# Shaping a minibinder against a DjlA domain

The target is a co-chaperone DjlA N-terminal domain-containing protein from Mesorhizobium: MLGRLFGGKAKEAINQFSGNKDFLEGMCAVCALTAAADGSIDDAEIDQAITSIKANSAIAAGFGAAEIESVFGKMASKVNNRVGRMELKNEIRQVIDRDKTGQMGQALILAGLDVADQGGIDDKEETVLKELAGICNVDYNRLKNG

The starting binder has 78 residues: MSRLARALVNFAKRQLQLYRLIYEAARRSGEPVSRADRESFERVAPVARADARAFAPPRSRRRIIRGYEELGREIKRQ

Predicted starting complex, target first:
């Protein structure tokens, strides 16, 4: 059940996720790296990841479909080689470093889990998510099980 | 079928975790949860509870349903 209706915009002062460009970019980077855990990402995986991102409640409230597709597409273009993947991990680290709430890392890893979890999580995707959880300062097992 | 049921239950749990983060951010700012986020929660929560009722094991089912109900009450109190 992923076809949620989009709402209006949230107030800027409390909207650490909805409408926050750092959050959108971090989420797209996490989801692209997760989807590309076996070394590349194909069109079907791109479409599935975009669908999952659009279904994320924090994103759906603050961003339109075209922007989500554009940002994810840019991130997905970088995951097919090691240099691009390292750039995305650095972007995630920078997003976390700027986060004053201490909560963005949890939201990002929850999004990655949504992309990976098709009734079970592939071992390669889980290895990537555990690494990203480290970058995000998140206890992966607590969040996955929690 | 079992895999799909597990995915739906896990998604309901993760959505609840995300709405809790949204509520906590609003509380920290001294502001109510935004109208957009409240309306989103109101659309999602019934579906998530129905999925939990239909597919979750008994202990998990009650935790998910109670979690959505409790958060809904907290949001309304703002």
């Amino acid at each position: 059940m992923l076809g949620r209706l989009f709402g209006g915009k949230a107030k800027e002062a409390i909207n650490q996720f909805s409408g926050n460009k750092d959050f959108l970019e971090g989420m797209c980077a996490v989801c692209a790296l997760t989807a590309a855990a076996d070394g590349s990402i194909d069109d079907a995986e791109i479409d599935q990841a975009i669908t999952s991102i659009k279904a994320n409640s924090a994103i759906a409230a603050g961003f339109g479909a075209a922007e989500i597709e554009s940002v994810f597409g840019k991130m997905a273009s970088k995951v097919n080689n090691r240099v691009g993947r390292m750039e995305l991990k650095n972007e995630i680290r920078q997003v976390i470093d700027r986060d004053k709430t201490g909560q963005m890392g949890q939201a990002l890893i929850l999004a990655g889990l949504d992309v990976a979890d098709q009734g079970g999580i592939d071992d390669k995707e889980e290895t990537v998510l555990k690494e990203l959880a480290g970058i995000c300062n998140v206890d992966y097992n607590r969040l996955k099980n929690g | 079928m079992s895999r799909l049921a597990r995915a739906l239950v896990n998604f309901a749990k993760r959505q609840l975790q995300l709405y809790r983060l949204i509520y906590e951010a609003a509380r920290r700012s001294g502001e109510p949860v935004s109208r957009a986020d409240r309306e989103s929660f109101e659309r999602v929560a019934p579906v998530a509870r129905a999925d939990a009722r239909a597919f979750a094991p008994p202990r998990s089912r009650r935790r998910i349903i109670r979690g959505y109900e409790e958060l809904g009450r907290e949001i309304k109190r703002q």

The binder's first helix lies across a largely nonpolar target patch formed by F17, A58, A107 and L110, with the acidic D114 and D117 to one side. Structures and outcomes alike are computed, not measured, with each effect judged by comparing predicted interfaces. Every round alters the parent sequence, the best design so far, and is compared with it.

## The rim near target I14

Binder S29, on the first helix, grazes target I14. What does S29R do?

The modelled interface holds about level, so the parent sequence stays. Arginine rests against I14 and hydrogen-bonds to its backbone, to no clear benefit.

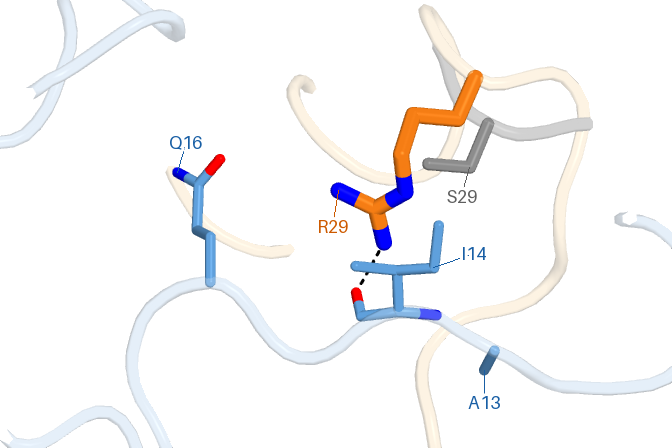
S29R beside target A13, I14 and Q16, with the old side chain gray, the new one orange and target residues blue. These views use one predicted model apiece and draw its polar contacts as dashes; some don't hold up in repeat predictions, and the text doesn't count them.

Binder V33 sits in a loop, without lasting target contact. How does V33N fare?

The modelled interface deteriorates. Asparagine also stays clear of the target, while binder E31 picks up target A13. These contacts do not explain the decline.

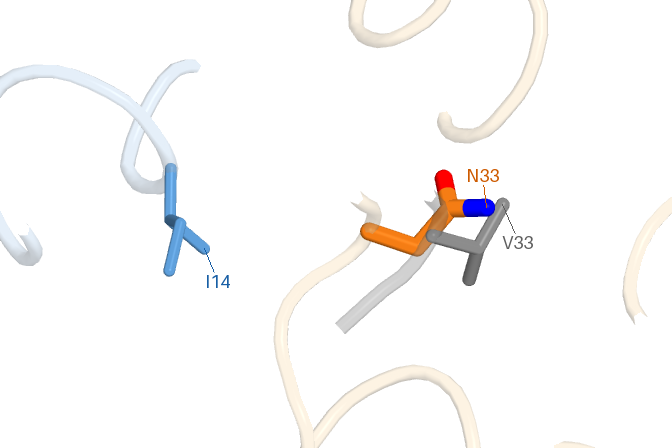
V33N near target I14.

## The middle of the first helix

Binder R14 lies along target L110 and L113 and forms salt bridges with D114 and D117. What follows from R14Y?

The modelled interface deteriorates sharply, and the binder cannot be placed reliably. Tyrosine has no positive charge, so losing the salt bridges is the likely cause.

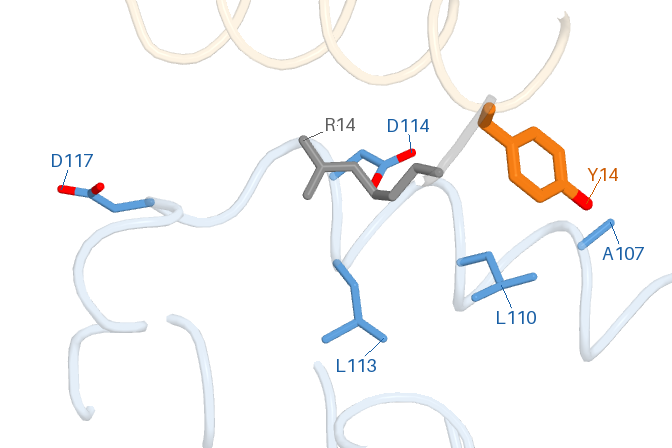
R14Y with target L110, L113, D114 and D117.

Binder I22 nestles against target F17 and A58. What happens with I22M?

A steep deterioration leaves the modelled binding arrangement uncertain. Methionine is also nonpolar, so the compact, branched shape of isoleucine probably matters.

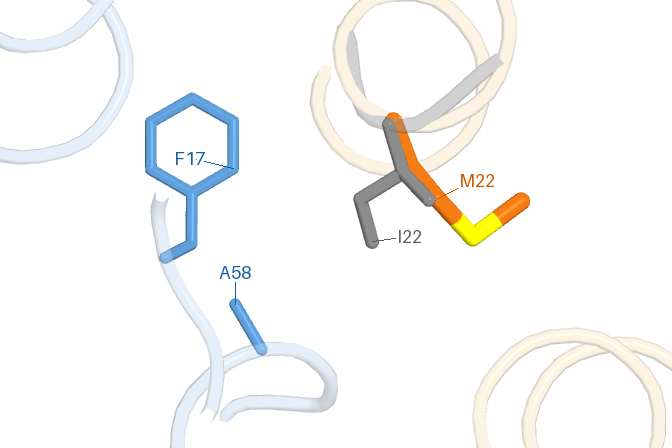
I22M, overlaid on the parent's pose, with target F17 and A58.

Binder Q17 leans on target L110. What comes of Q17M?

The modelled interface improves greatly, and this becomes the parent sequence. Methionine reaches both L110 and L143, which plausibly suit it better than a polar amide. The binder shifts: its L18 gains target I59 and L110, and its Y19 gains A58, while its Q15 and Y19 lose hydrogen bonds to target S57.

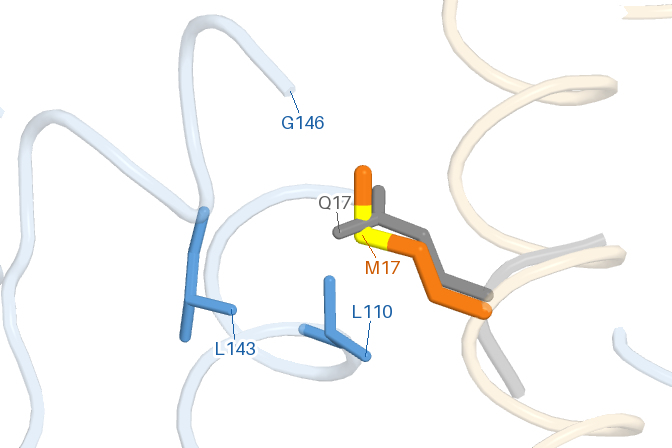
Q17M with target L110, L143 and G146.

## The nonpolar patch and its borders

Binder R3 hydrogen-bonds to the target Q118 backbone. Binder L18 contacts target A58, I59, A107 and L110, binder Y19 meets A58, and binder L21 touches F17, Q103, Q106 and A107. How does R3Q+L18M+Y19V+L21G perform?

The modelled interface deteriorates badly, with no dependable placement. Glycine removes a packed side chain and tends to weaken helices, making L21G a suspect, though any of the replacements could contribute.

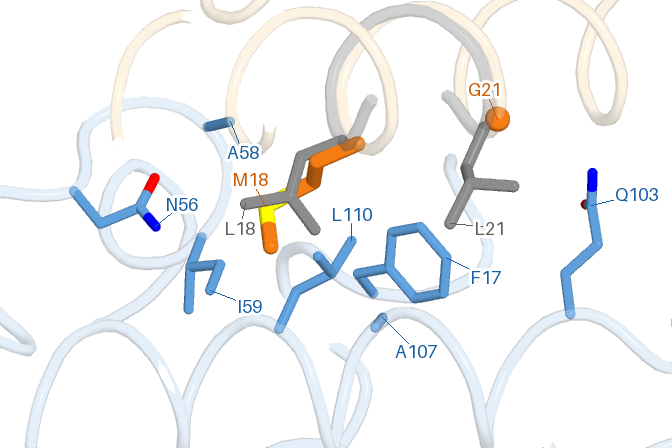
L18M and L21G, overlaid on the parent's pose, with target F17, A58, I59, A107 and L110.

Binder L18 sits in that same patch, and binder A25 touches target Q16. Binder P32, in the loop, has no regular partner, while S40, on the second helix, brushes target S57 and A58. What about L18Y+A25R+P32R+S40T?

Deterioration is severe, and the model finds no convincing arrangement. Larger side chains at 18 and 25 may crowd the interface, but this round cannot separate the causes.

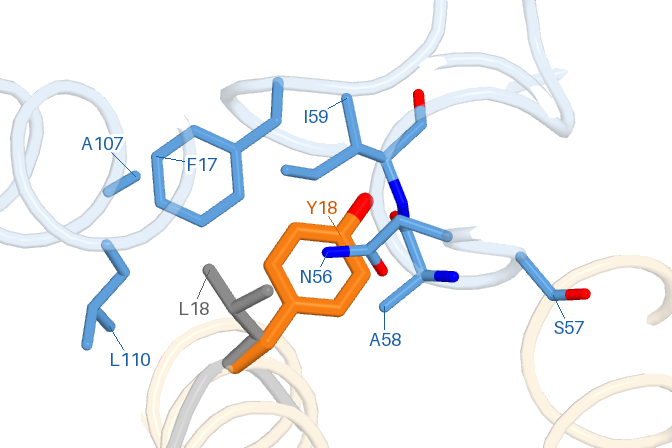
L18Y, overlaid on the parent's pose, with target A58, I59, A107 and L110.

Binder L21 fits among target F17, Q103, Q106 and A107. What does L21F do by itself?

The modelled interface deteriorates heavily, leaving the binder's position in doubt. A rigid aromatic ring probably fits poorly in the space leucine fills.

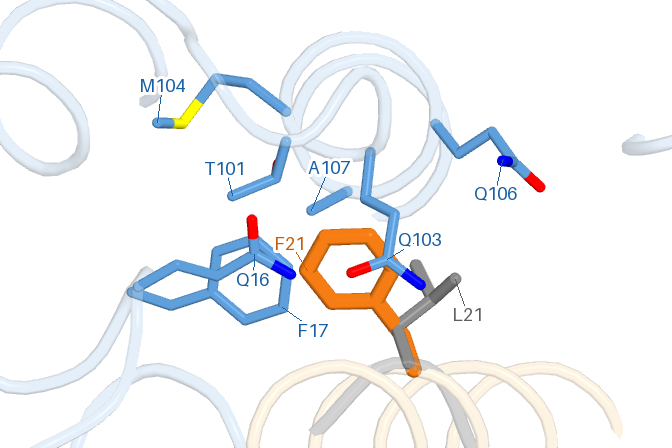
L21F, overlaid on the parent's pose, with target F17, Q103, Q106 and A107.

Binder Q15 skims target N56, S57 and A58, and binder Y19 rests on A58. Binder R28 hydrogen-bonds to the target T101 backbone, while R43, on the second helix, has no lasting contact. Where does Q15N+Y19F+R28N+R43L lead?

It brings a large deterioration and no trustworthy modelled complex. Every replacement shortens or removes a polar group's reach, but which one matters is unresolved.

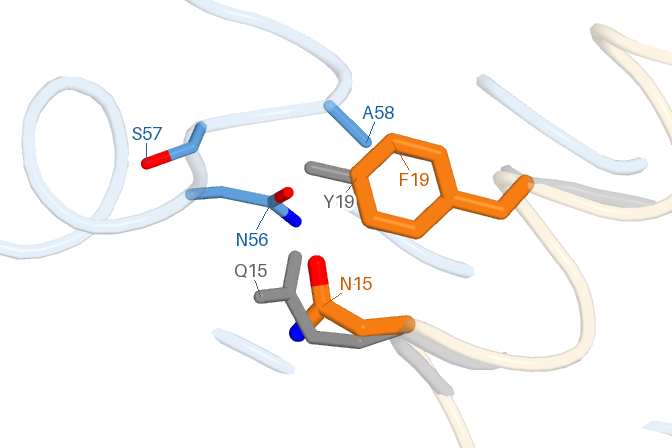
Q15N and Y19F, overlaid on the parent's pose, with target N56, S57 and A58.

Binder M17 covers target L110 and L143, binder R28 bonds to the T101 backbone, and binder S40 lightly meets S57 and A58. Binder I64, on the third helix, has no target partner. What results from M17Q+R28A+S40G+I64T?

The modelled interface deteriorates markedly, and docking becomes uncertain. Undoing the earlier methionine gain probably contributes, though the other replacements may add to the loss.

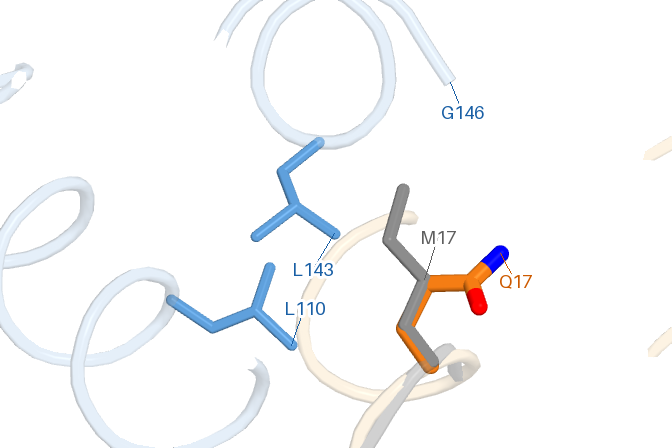
M17Q, overlaid on the parent's pose, with target L110, L143 and G146.

## Across the first and second helices

Binder R28 bonds to the target T101 backbone, and binder D37 hydrogen-bonds to target N15. Binder L4 and D51 make no persistent contact. How does L4E+R28E+D37V+D51T turn out?

The modelled interface improves, and all four replacements enter the parent sequence. Both hydrogen bonds disappear: E28 only grazes target Q103, V37 brushes target S18 and A61, and E4 and T51 remain unengaged. Elsewhere, binder F11 gains target A55, and binder Q15 meets N56 and bonds to the S57 backbone. The helix may sit better, but no single replacement can take the credit.

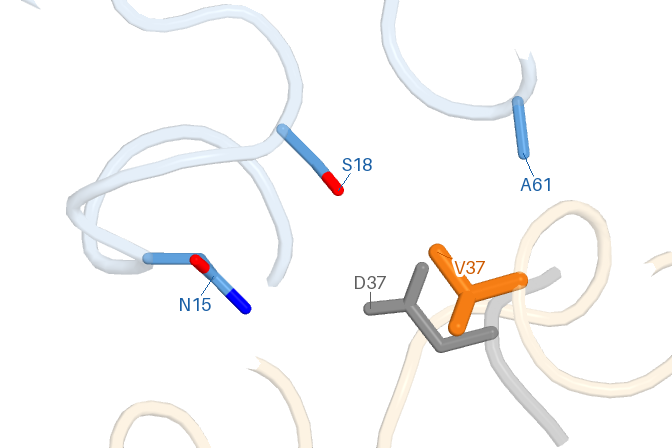
D37V with target N15, S18 and A61.

Binder A7 touches target Q118, and binder M17 covers L110 and L143. Binder L18 meets target I59, A107 and L110, and binder Y19 rests on A58. What is the effect of A7H+M17E+L18Q+Y19M?

The modelled interface deteriorates greatly, and the binder shifts. H7 hydrogen-bonds to target D117, E17 bonds to Q106 and forms a salt bridge with R142, and Q18 bonds to the A107 backbone. However, these positions give up target L143, I59 and A58, and binder R3 and R6 lose their backbone bonds. The new polar contacts apparently fail to repay the lost packing and the cost of shedding water.

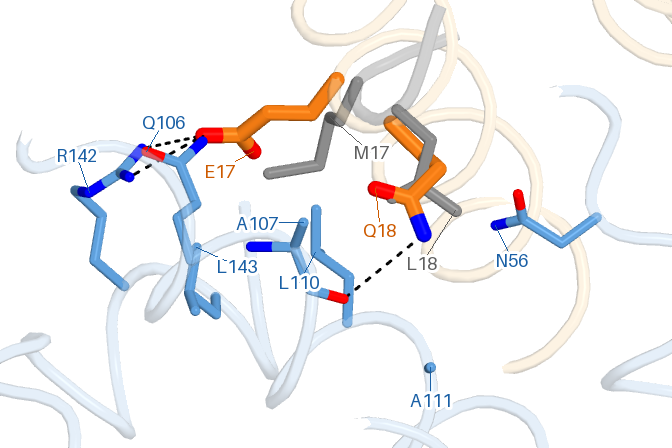
M17E and L18Q with target Q106, A107, L110, R142 and L143.

Binder A7 touches target Q118, and binder N10 hydrogen-bonds to D117. Binder L21 contacts target F17, Q106 and A107, while binder E28 skims Q103. What does A7Y+N10I+L21E+E28S bring?

Here the modelled interface deteriorates drastically, with no credible placement. A charge in the nonpolar patch and loss of the D117 hydrogen bond are both plausible causes.

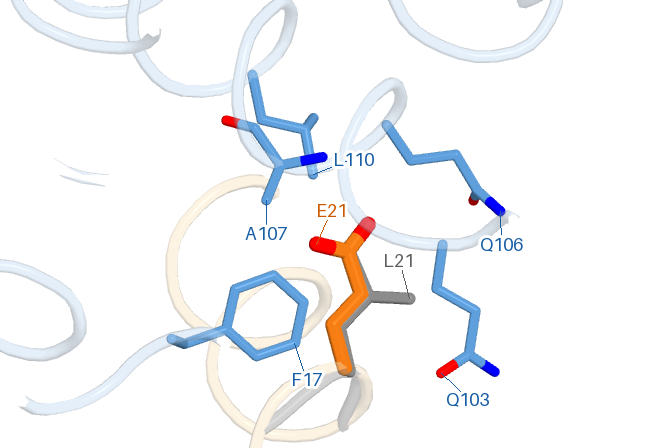
L21E, overlaid on the parent's pose, with target F17, Q106 and A107.

## The ends of the first helix

Binder R6 rests on target G119 and hydrogen-bonds to its backbone. What changes with R6K?

The modelled interface is essentially unchanged, and the parent sequence keeps arginine. Lysine retains the contact without the hydrogen bond, suggesting that this bond contributes little.

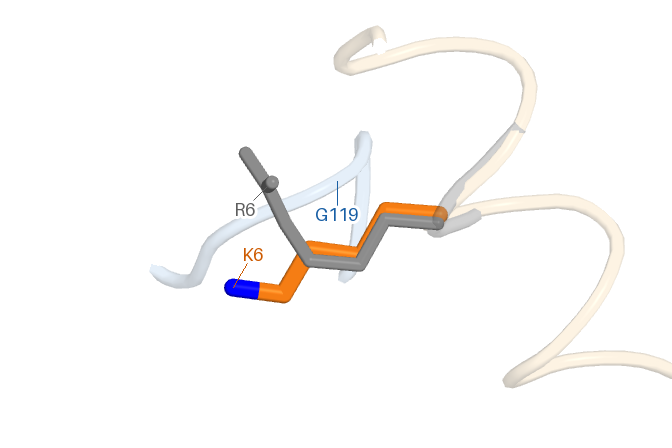
R6K beside target G119.

Binder R3 bonds to the target Q118 backbone, and binder S29 now rests on target I14. How does R3K+S29R compare?

The modelled interface improves, and both replacements are carried forward. K3 only brushes target Q118 and G119, whereas R29 lies against A13 and N15 and hydrogen-bonds to Q16. Binder E28 also gains a bond to target Q103. These rim contacts may help, but S29R alone was neutral earlier, so the gain could depend on K3 or the intervening replacements.

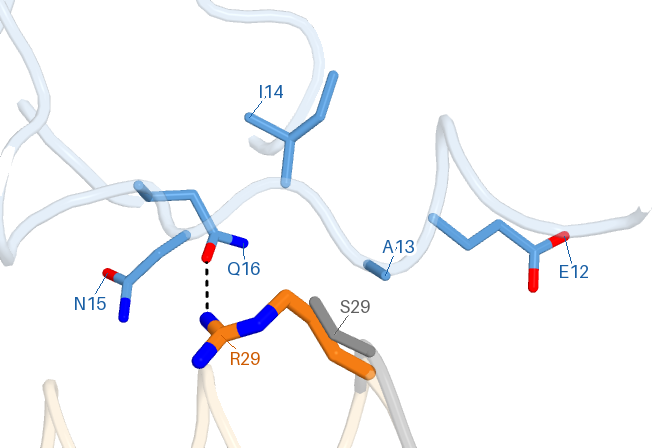
S29R with target A13, N15 and Q16.

Binder A25 now sits against target F17. What does A25R do alone?

A large deterioration follows, and the model cannot settle the binder in place. Arginine is probably too bulky and polar here, which also fits the earlier combination containing it.

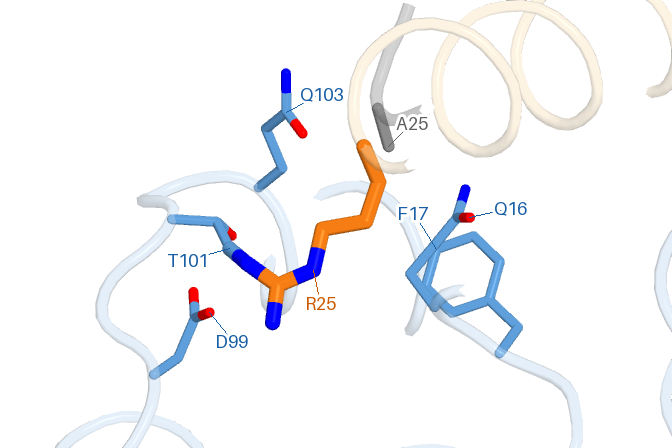
A25R with target Q16, F17, D99, T101 and Q103.

## The resulting design

The best design carries R3K+L4E+Q17M+R28E+S29R+D37V+D51T, and its confidently modelled interface improves greatly on the start: MSKEARALVNFAKRQLMLYRLIYEAARERGEPVSRAVRESFERVAPVARATARAFAPPRSRRRIIRGYEELGREIKRQ

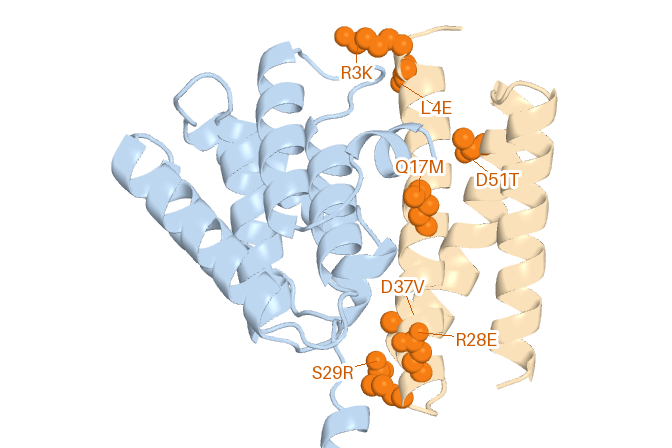
The final complex, with the target pale blue, the binder pale orange and side chains that differ from the start as orange spheres.

## What this target wants

The predictions favor a helix with a closely fitted nonpolar face. On the binder, that means methionine at 17 over target L110 and L143, leucine at 18 and 21 around target A107, and isoleucine at 22 and a small alanine at 25 against target F17. The preference at 18 is less certain, since it was only changed in combinations.

Beside this face, the predictions favor binder R14 paired with target D114 and D117. Binder N10, Q15 and Y19 supply surrounding hydrogen bonds, though none was tested alone. The edges appear more tolerant, accepting lysine at binder positions 3 and 6, glutamate at 28 and arginine at 29.

The predictions argue against removing the charge at 14, enlarging 21 or 25, changing the shape at 22, or trading central nonpolar packing for extra polar bonds.